# Nanobody mutations against a winged helix protein

Target, a winged helix DNA-binding protein from Clostridium botulinum: MESHIFLKDIAKGLNNISWDILSMLKANEKLSYGNIKDKLNISQNKVSKELARLEGALLIDSKRDEVDARVYVFTLTENGFKILDNK

Starting binder, a nanobody: QVQLVESGGGLVQAGDSLRLSCAASGRTDSIEYMAWFRQAPGKEREFVAAIFWSDGDTYYADSVRGRFTISKDNAKNTVNLRMNSLKSEDTAIYYCAADVVYYDDDSGNPVMQKYWGQGTQVTVSS

Modelled complex:
């Protein structure tokens, strides 16, 4: 039944920080939490909330870094690439 | 420094409801948010829902929006996931996770660390 993701509706709920994160992940393949925070220059709470929002919208994924397993890195999903292409 | 224990999994029929709980102990005052993930056989672990510890803000994956509700009980250091209208596609091991941000002593950079529970099996038969 829920075979469709309405990227247009998802895009309406994204703010400037959301788009900035998506764009930097497209440009950089993967980024750590610290990389993203440094680039955004906003509070830790705001970074964490925006990452959770994007992960909940299935636009990004997080996984352990292959080199330092204590560190989580973020990447775009297929829908993350698509929503940027249709911006 | 954070220990997480899930409970409440089981075998249910499609359309049923189920409530999962995750009890947090240890350094719980350092948690940014807690989340539920799930992993079905042969699939990657996927995000389900999250709740922010300080203000109770919530986020949901689209696949569960409107059916699942995440909540917290600060007095018990517990996060709950109420799952309504369960489908066979919801069959998975459900993991509780807690996210903590700390500064790495060696690099000085902020690092997100995720702590995981052992998981609880949810099986939805049709």
């Amino acid at each position: 039944m829920e075979s469709h993701i309405f990227l247009k509706d998802i895009a309406k709920g994204l703010n400037n920080i959301s788009w900035d994160i998506l764009s930097m992940l497209k440009a950089n393949e993967k980024l750590s939490y610290g990389n993203i925070k440094d680039k955004l220059n906003i509070s830790q709470n705001k970074v964490s909330k925006e990452l959770a929002r994007l992960e909940g919208a299935l636009l990004i994924d997080s996984k352990r870094d292959e080199v330092d397993a204590r560190v989580y890195v973020f990447t775009l999903t297929e829908n993350g690439f698509k929503i940027l292409d249709n911006k | 420094q954070v220990q997480l224990v899930e409970s409440g999994g089981g075998l249910v029929q499609a359309g049923d409801s189920l409530r999962l709980s995750c009890a947090a102990s240890g350094r719980t005052d350092s948690i940014e948010y807690m989340a539920w993930f799930r992993q079905a056989p042969g699939k990657e672990r996927e995000f389900v829902a999250a709740i922010f510890w300080s203000d109770g803000d919530t986020y949901y994956a689209d696949s569960v929006r409107g059916r699942f509700t995440i909540s917290k009980d600060n007095a018990k250091n517990t996060v709950n996931l109420r799952m309504n209208s369960l489908k066979s596609e919801d069959t998975a091991i459900y993991y509780c996770a807690a996210d903590v941000v700390y500064y790495d002593d060696d690099s000085g950079n902020p690092v997100m660390q995720k702590y995981w529970g052992q998981g609880t099996q949810v099986t939805v038969s049709s």

Residues are counted sequentially along each chain, so the nanobody's numbers do not follow a standard antibody scheme.

The nanobody faces a mixed surface. Target helices supply Tyr33, Gly34, Lys37, Gln44, Asn45, Ser48, Lys49, Ala52, Arg53, Glu55 and Gly56; strands add Ser62, Arg64, Tyr72 and Phe74, and a loop adds Arg70. Greasy and aromatic patches therefore sit beside polar and charged ones. In the starting model, binder Glu32 (CDR1) hydrogen-bonds to target Gln44 and Ser48, binder Asp55 and Asp57 (CDR2) form salt bridges with target Lys49, and CDR3 lies along target Tyr33, Tyr72 and Phe74.

Everything here is computed: the structures are models, and each verdict comes from a prediction model's rating of the interface, not from a laboratory assay. Each round mutates the best design so far, called the parent.

## Pro110Leu

Binder Pro110, in CDR3, rests on target Tyr33, Gly34 and Lys37. What does leucine do there?

The mutation is predicted to be beneficial, and Leu110 joins the parent. It keeps contact with target Tyr33 and Lys37 and gains a backbone-to-backbone hydrogen bond with target Gly34. Nearby, binder Asn109 now touches target Gly34 and hydrogen-bonds to target Asp38. A likely reason is that leucine stays greasy while freeing a backbone that proline restricts.

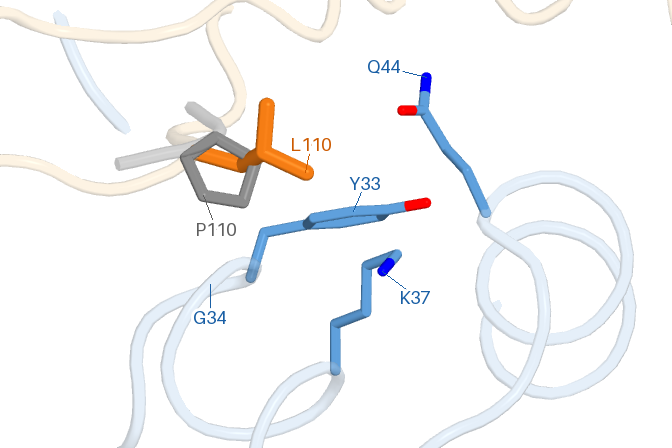
Close-up of Pro110Leu with target Tyr33, Gly34, Lys37 and Gln44; the old side chain is gray, the new one orange and the target's residues blue. Here and below, any dashes link polar atoms that lie close in one sampled model; only those that persist from model to model count as bonds in the text.

## Phe52Leu, Tyr59Leu, Val111Thr and Met112Phe

Two CDR2 aromatics become leucine, while CDR3 exchanges a valine for threonine and a methionine for phenylalanine. Does the set help?

It is predicted to destabilize the complex, so the parent stays. Leu52 keeps target Lys49 but loses Ser48 and Ala52. Leu59 still touches target Ala52 and Arg53, without the tyrosine's hydrogen bond to the Arg53 backbone. Thr111 drops target Val71. Phe112 adds target Ser62 to Tyr33, Tyr72 and Phe74, but loses a backbone hydrogen bond with Tyr72. The binding pose also shifts. The smaller CDR2 side chains may cover the helix less well, though no single mutation can be blamed.

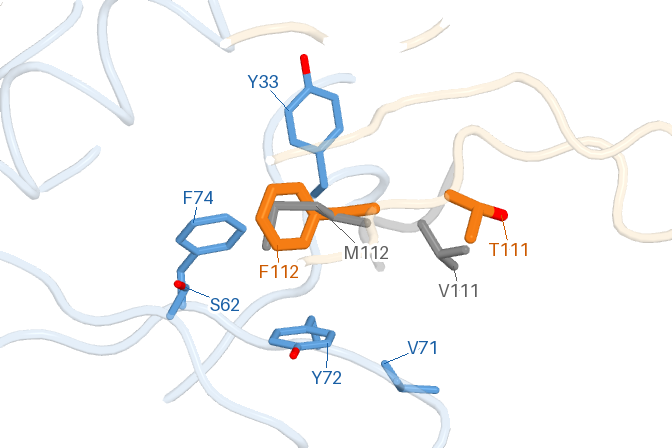
Close-up of Met112Phe and Val111Thr with target Tyr33, Ser62, Val71, Tyr72 and Phe74.

## Tyr33Lys, Asp55Ala, Leu110Val and Lys114Thr

What if CDR1 gains a lysine, CDR2 loses an aspartate, and two CDR3 side chains get shorter?

The combination is predicted to be strongly deleterious and is dropped. In the parent, binder Tyr33 has only slight contact with target Ala52 and Glu55, Asp55 pairs with target Lys49, Leu110 covers target Tyr33 and Lys37, and Lys114 lies on target Tyr72. The model finds no reliable placement for the variant, so its new contacts cannot be read. Losing the negative charge opposite Lys49 is one plausible contributor among four.

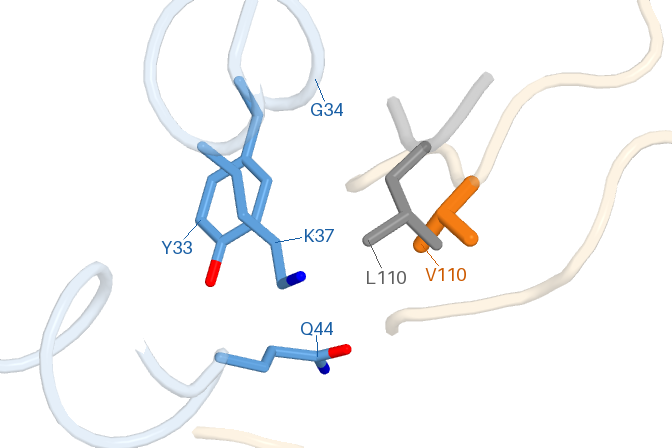
Close-up of Leu110Val with target Tyr33, Gly34, Lys37 and Gln44, the variant laid onto the earlier design's pose.

## Val111Ile

Binder Val111, in CDR3, touches target Val71. Does one more carbon matter?

The mutation is predicted to be neutral, and the parent keeps its valine. Ile111 makes the same contact, as expected for two similar greasy side chains. Around it, binder Asp104 gains a salt bridge with target Arg70, and binder Gln113 trades its packing against Arg70 for a hydrogen bond to that residue's backbone. Binder Asn109 loses its contacts with target Gly34 and Asp38.

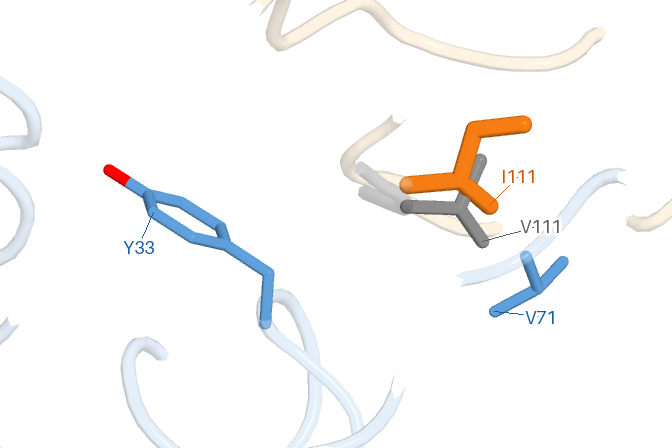
Close-up of Val111Ile with target Tyr33 and Val71.

## Glu32Leu

Binder Glu32, in CDR1, hydrogen-bonds to target Gln44 and Ser48. Can a greasy side chain of similar length replace it?

A large destabilization is predicted, and glutamate remains. Leu32 retains only faint contact with target Tyr33 and Ser48. Its side chain cannot form hydrogen bonds, which probably leaves this polar patch unsatisfied.

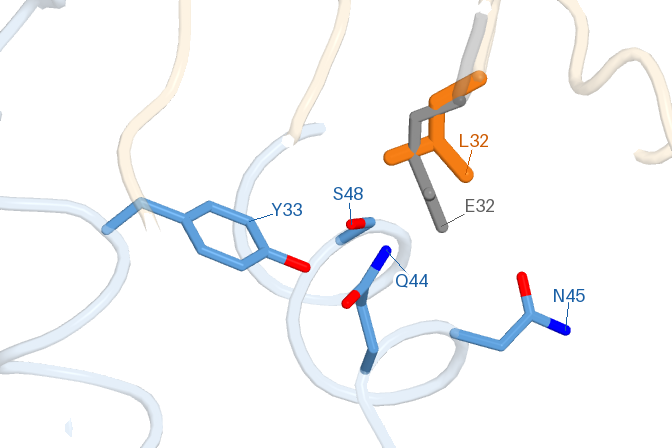
Close-up of Glu32Leu with target Tyr33, Gln44, Asn45 and Ser48.

## Gln113Tyr

Binder Gln113, in CDR3, sits against target Arg70. Would an aromatic ring do more?

Tyrosine is predicted to be deleterious here, so the parent is unchanged. Tyr113 still covers target Arg70 and even adds Val71. The listed contacts therefore do not explain the loss; extra contact is not always a gain.

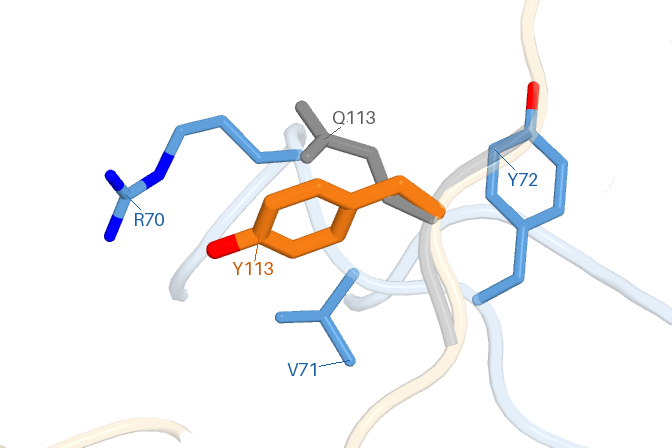
Close-up of Gln113Tyr with target Arg70, Val71 and Tyr72.

## Tyr33Gly, Asp57Ala, Tyr59Phe and Asn109Tyr

This round strips CDR1 position 33 to glycine, removes a CDR2 aspartate and a CDR2 hydroxyl, and enlarges CDR3 position 109. How does the complex respond?

It is predicted to be heavily destabilized, and none of the four mutations is kept. Gly33 makes no lasting contact. Ala57 loses the salt bridge with target Lys49. Phe59 gains contact with Lys49 beside Ala52 and Arg53, but gives up the hydrogen bond to the Arg53 backbone. Tyr109 lies on target Asp38, without the asparagine's hydrogen bond there or its contact with Gly34. The lost charge pair and hydrogen bonds plausibly add up, but their shares are unknown.

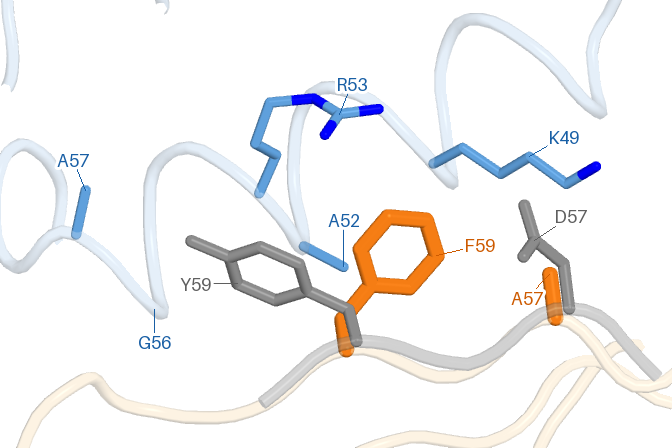
Close-up of Tyr59Phe and Asp57Ala with target Lys49, Ala52, Arg53, Gly56 and Ala57.

## Ser54Tyr, Tyr59Trp, Val101Trp and Tyr102Met

Can the interface take three larger aromatics, two in CDR2 and one in CDR3, together with a methionine at CDR3 position 102?

The set is predicted to be highly deleterious, and the parent stands. There, binder Ser54 hydrogen-bonds to target Asn45, Tyr59 holds target Ala52 and Arg53, Val101 fits against target Tyr33 and Gln44, and Tyr102 lightly brushes target Arg70 and Val71. The variant has no trustworthy pose. Crowding by the added bulk is a reasonable suspicion, but no culprit is isolated.

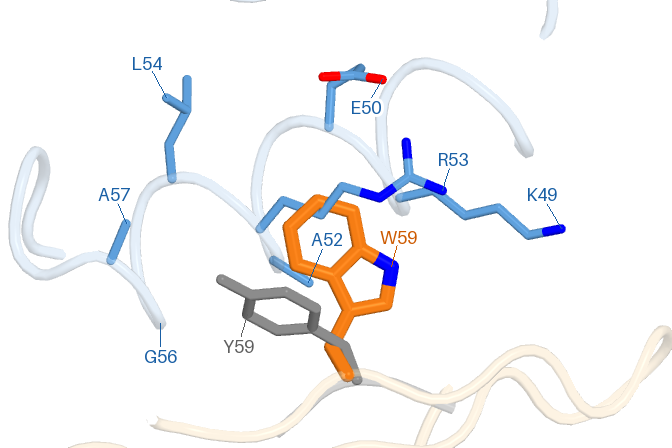
Close-up of Tyr59Trp with target Lys49, Glu50, Ala52, Arg53, Leu54, Gly56 and Ala57, the variant laid onto the earlier design's pose.

## Glu32Asp, Val111Ile, Met112Trp and Gln113Arg

CDR1 keeps its negative charge on a shorter side chain, while three neighboring CDR3 residues become larger. What is the combined effect?

The four together are predicted to stabilize the complex, and all are carried forward. Asp32 keeps the hydrogen bond to target Ser48 but loses Gln44. Ile111 now only grazes target Arg70. Trp112 covers target Tyr33, Ser62, Tyr72 and Phe74, though the backbone hydrogen bond with Tyr72 goes. Arg113 lies on Tyr72, despite sitting near the like-charged target Arg64. The pose shifts, costing the Asn109 contacts and Leu110's backbone bond with target Gly34. Tryptophan's broad aromatic surface suits its neighbors, but the gain belongs to the group.

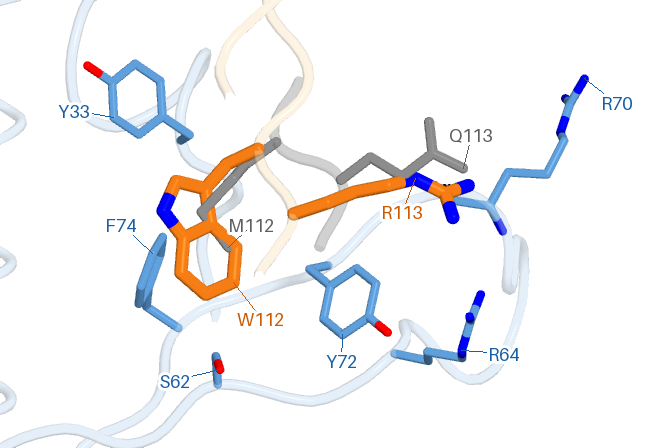
Close-up of Met112Trp and Gln113Arg with target Tyr33, Ser62, Arg64, Arg70, Tyr72 and Phe74.

## Asp99Asn

Binder Asp99, in CDR3, sits near target Glu55, negative beside negative. Does neutralizing it relieve the strain?

No: the mutation is predicted to be deleterious, and aspartate stays. Asn99 has only marginal contact with target Ala52 and Glu55. The pose shifts, and two contacts vanish elsewhere: binder Ser54's hydrogen bond to target Asn45 and binder Arg113's packing on target Tyr72. Those losses may matter more than the local charge, but the contacts do not settle why the pose moves.

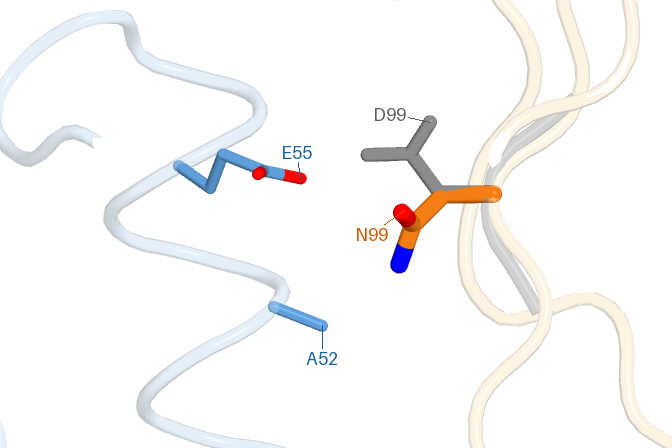
Close-up of Asp99Asn with target Ala52 and Glu55, the old binder laid onto the new pose.

## Tyr33Ile

Binder Tyr33, in CDR1, rests on target Ala52. What if a compact, greasy isoleucine takes its place?

The mutation is predicted to be beneficial, and Ile33 enters the parent. It packs against target Ser48 instead of Ala52, while binder Phe52 gives up its own contact with Ser48. A smaller nonpolar side chain may simply fit better here, though so modest a swap of contacts does not fully account for the gain.

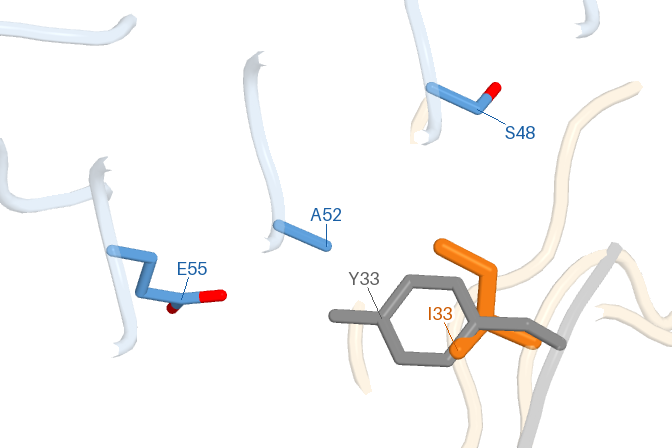
Close-up of Tyr33Ile with target Ser48, Ala52 and Glu55.

## Arg113Ile

Binder Arg113 lies on target Tyr72 but close to target Arg64. Is it better to remove the positive charge?

The complex is predicted to be greatly destabilized, so arginine remains. Ile113 has only slight contact with target Arg70 and Tyr72. The shorter side chain probably cannot replace arginine's coverage of Tyr72, and escaping the like charge does not compensate.

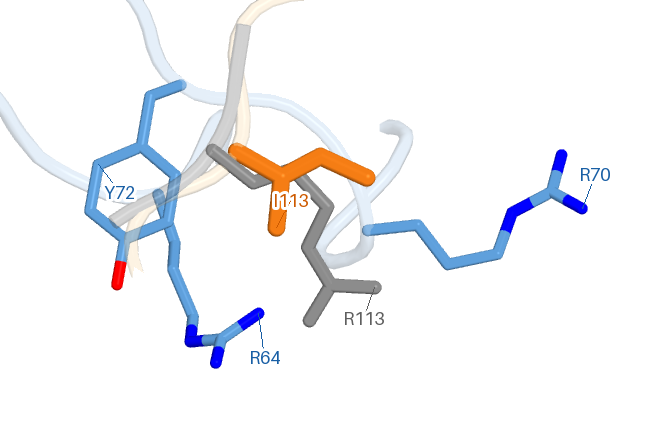
Close-up of Arg113Ile with target Arg64, Arg70 and Tyr72.

## Val101Asp

Binder Val101, in CDR3, nestles against target Tyr33 and Gln44. Could an aspartate add useful hydrogen bonds?

It adds them, yet the mutation is predicted to be severely deleterious and is rejected. Asp101 hydrogen-bonds to target Tyr33, Gln44 and Ser48 while still touching the first two. Binder Leu110 also reaches Gln44, and binder Lys114's backbone hydrogen-bonds to target Tyr72; binder Asp57 loses its packing on target Lys49, though not its salt bridge. Perhaps the cost of placing a charge where valine sat outweighs the new bonds.

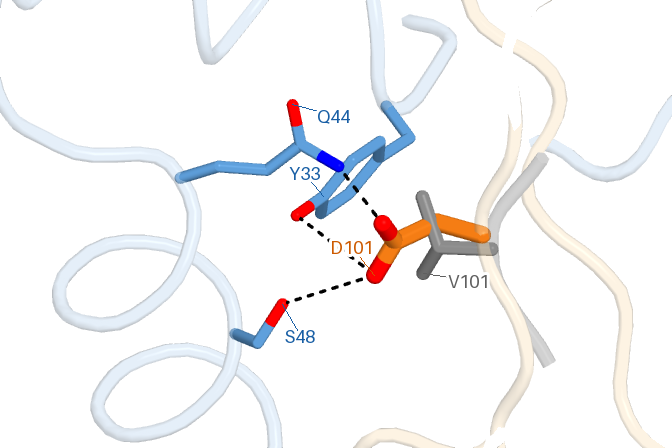
Close-up of Val101Asp with target Tyr33, Gln44 and Ser48.

## Asp32Tyr

Binder Asp32 hydrogen-bonds to target Ser48. Can tyrosine, which also carries a polar group, stand in?

Tyrosine is predicted to destabilize the complex by a wide margin, and aspartate is retained. No dependable pose emerges, so the new contacts are unknown. Tyrosine is much bulkier and lacks the negative charge; either difference could be responsible.

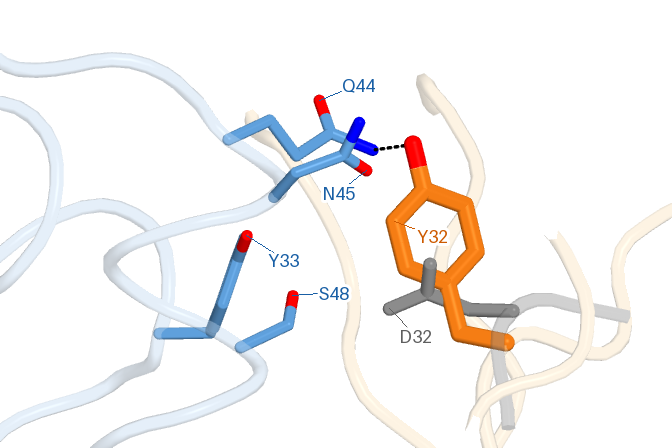
Close-up of Asp32Tyr with target Tyr33, Gln44, Asn45 and Ser48.

## Asp55Trp

Binder Asp55, in CDR2, forms a salt bridge with target Lys49. What happens if a large aromatic replaces it?

The outcome is predicted to be strongly deleterious, and the parent keeps Asp55. Again the modelled placement is unreliable. Tryptophan cannot form the salt bridge, which is the simplest explanation, though its size may also interfere.

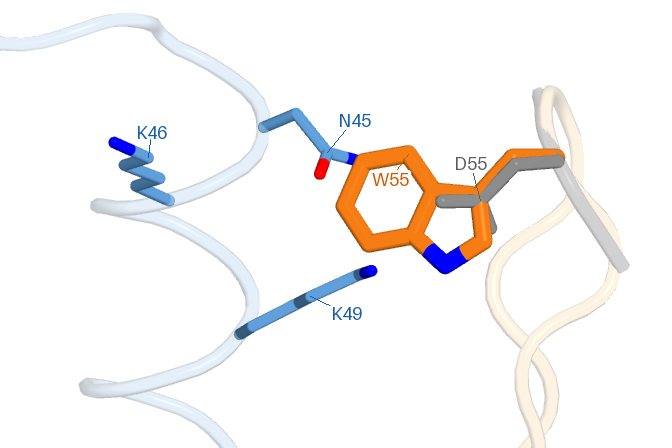
Close-up of Asp55Trp with target Asn45, Lys46 and Lys49, the variant laid onto the earlier design's pose.

## Asp32Asn, Tyr59Phe, Asp99Gln and Arg113Ala

Three charges and one hydroxyl disappear together across CDR1, CDR2 and CDR3. Does the complex tolerate it?

It is predicted to be badly destabilized, and the parent survives intact. There, Asp32 bonds to target Ser48, Tyr59 lies on target Arg53, Asp99 sits near target Glu55, and Arg113 covers target Tyr72. The variant yields no firm pose. Lost charge and reach are plausible causes, but the four effects cannot be separated.

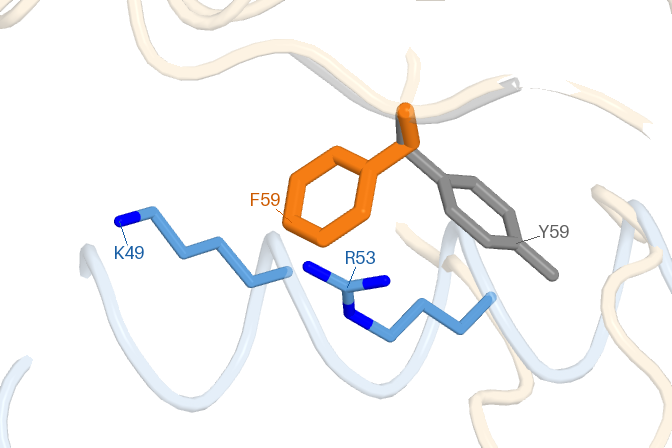
Close-up of Tyr59Phe with target Lys49 and Arg53, the variant laid onto the earlier design's pose.

## The best design

The overall best is the parent that emerged from the Tyr33Ile round. It differs from the start by Glu32Asp, Tyr33Ile, Pro110Leu, Val111Ile, Met112Trp and Gln113Arg, and is predicted to be far more favorable.

Best design: QVQLVESGGGLVQAGDSLRLSCAASGRTDSIDIMAWFRQAPGKEREFVAAIFWSDGDTYYADSVRGRFTISKDNAKNTVNLRMNSLKSEDTAIYYCAADVVYYDDDSGNLIWRKYWGQGTQVTVSS

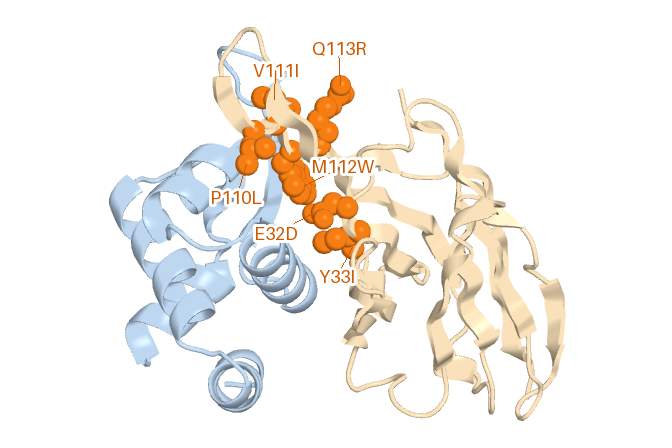
The whole final complex, with the target pale blue, the binder pale orange and the side chains that differ from the start shown as orange spheres.

## What this target wants from a binder

The predictions favor a short acid at binder position 32, facing target Ser48. Glutamate also serves in the earlier parent, whereas leucine and tyrosine each fail alone. Next door, position 33 favors isoleucine over tyrosine.

In CDR2, keep acids at 55 and 57 for target Lys49. Replacing Asp55 with tryptophan is costly by itself; the evidence for Asp57 comes only from a group. Phe52 and Tyr59 also look worth keeping, but their replacements were never tested alone.

In CDR3, the predictions favor small, greasy valine at 101, not aspartate, and leucine over proline at 110. Position 111 accepts valine or isoleucine about equally. Tryptophan at 112 suits the patch formed by target Tyr33, Ser62, Tyr72 and Phe74, though its benefit arrived in company. Arginine at 113 is worth holding for target Tyr72, since isoleucine there is very damaging. Asp99 is best left alone, even beside target Glu55.

Above all, avoid dropping the acids that face target Ser48 and Lys49, and do not judge a mutation by its new contacts alone: Gln113Tyr and Val101Asp both gain some and are still predicted to lose.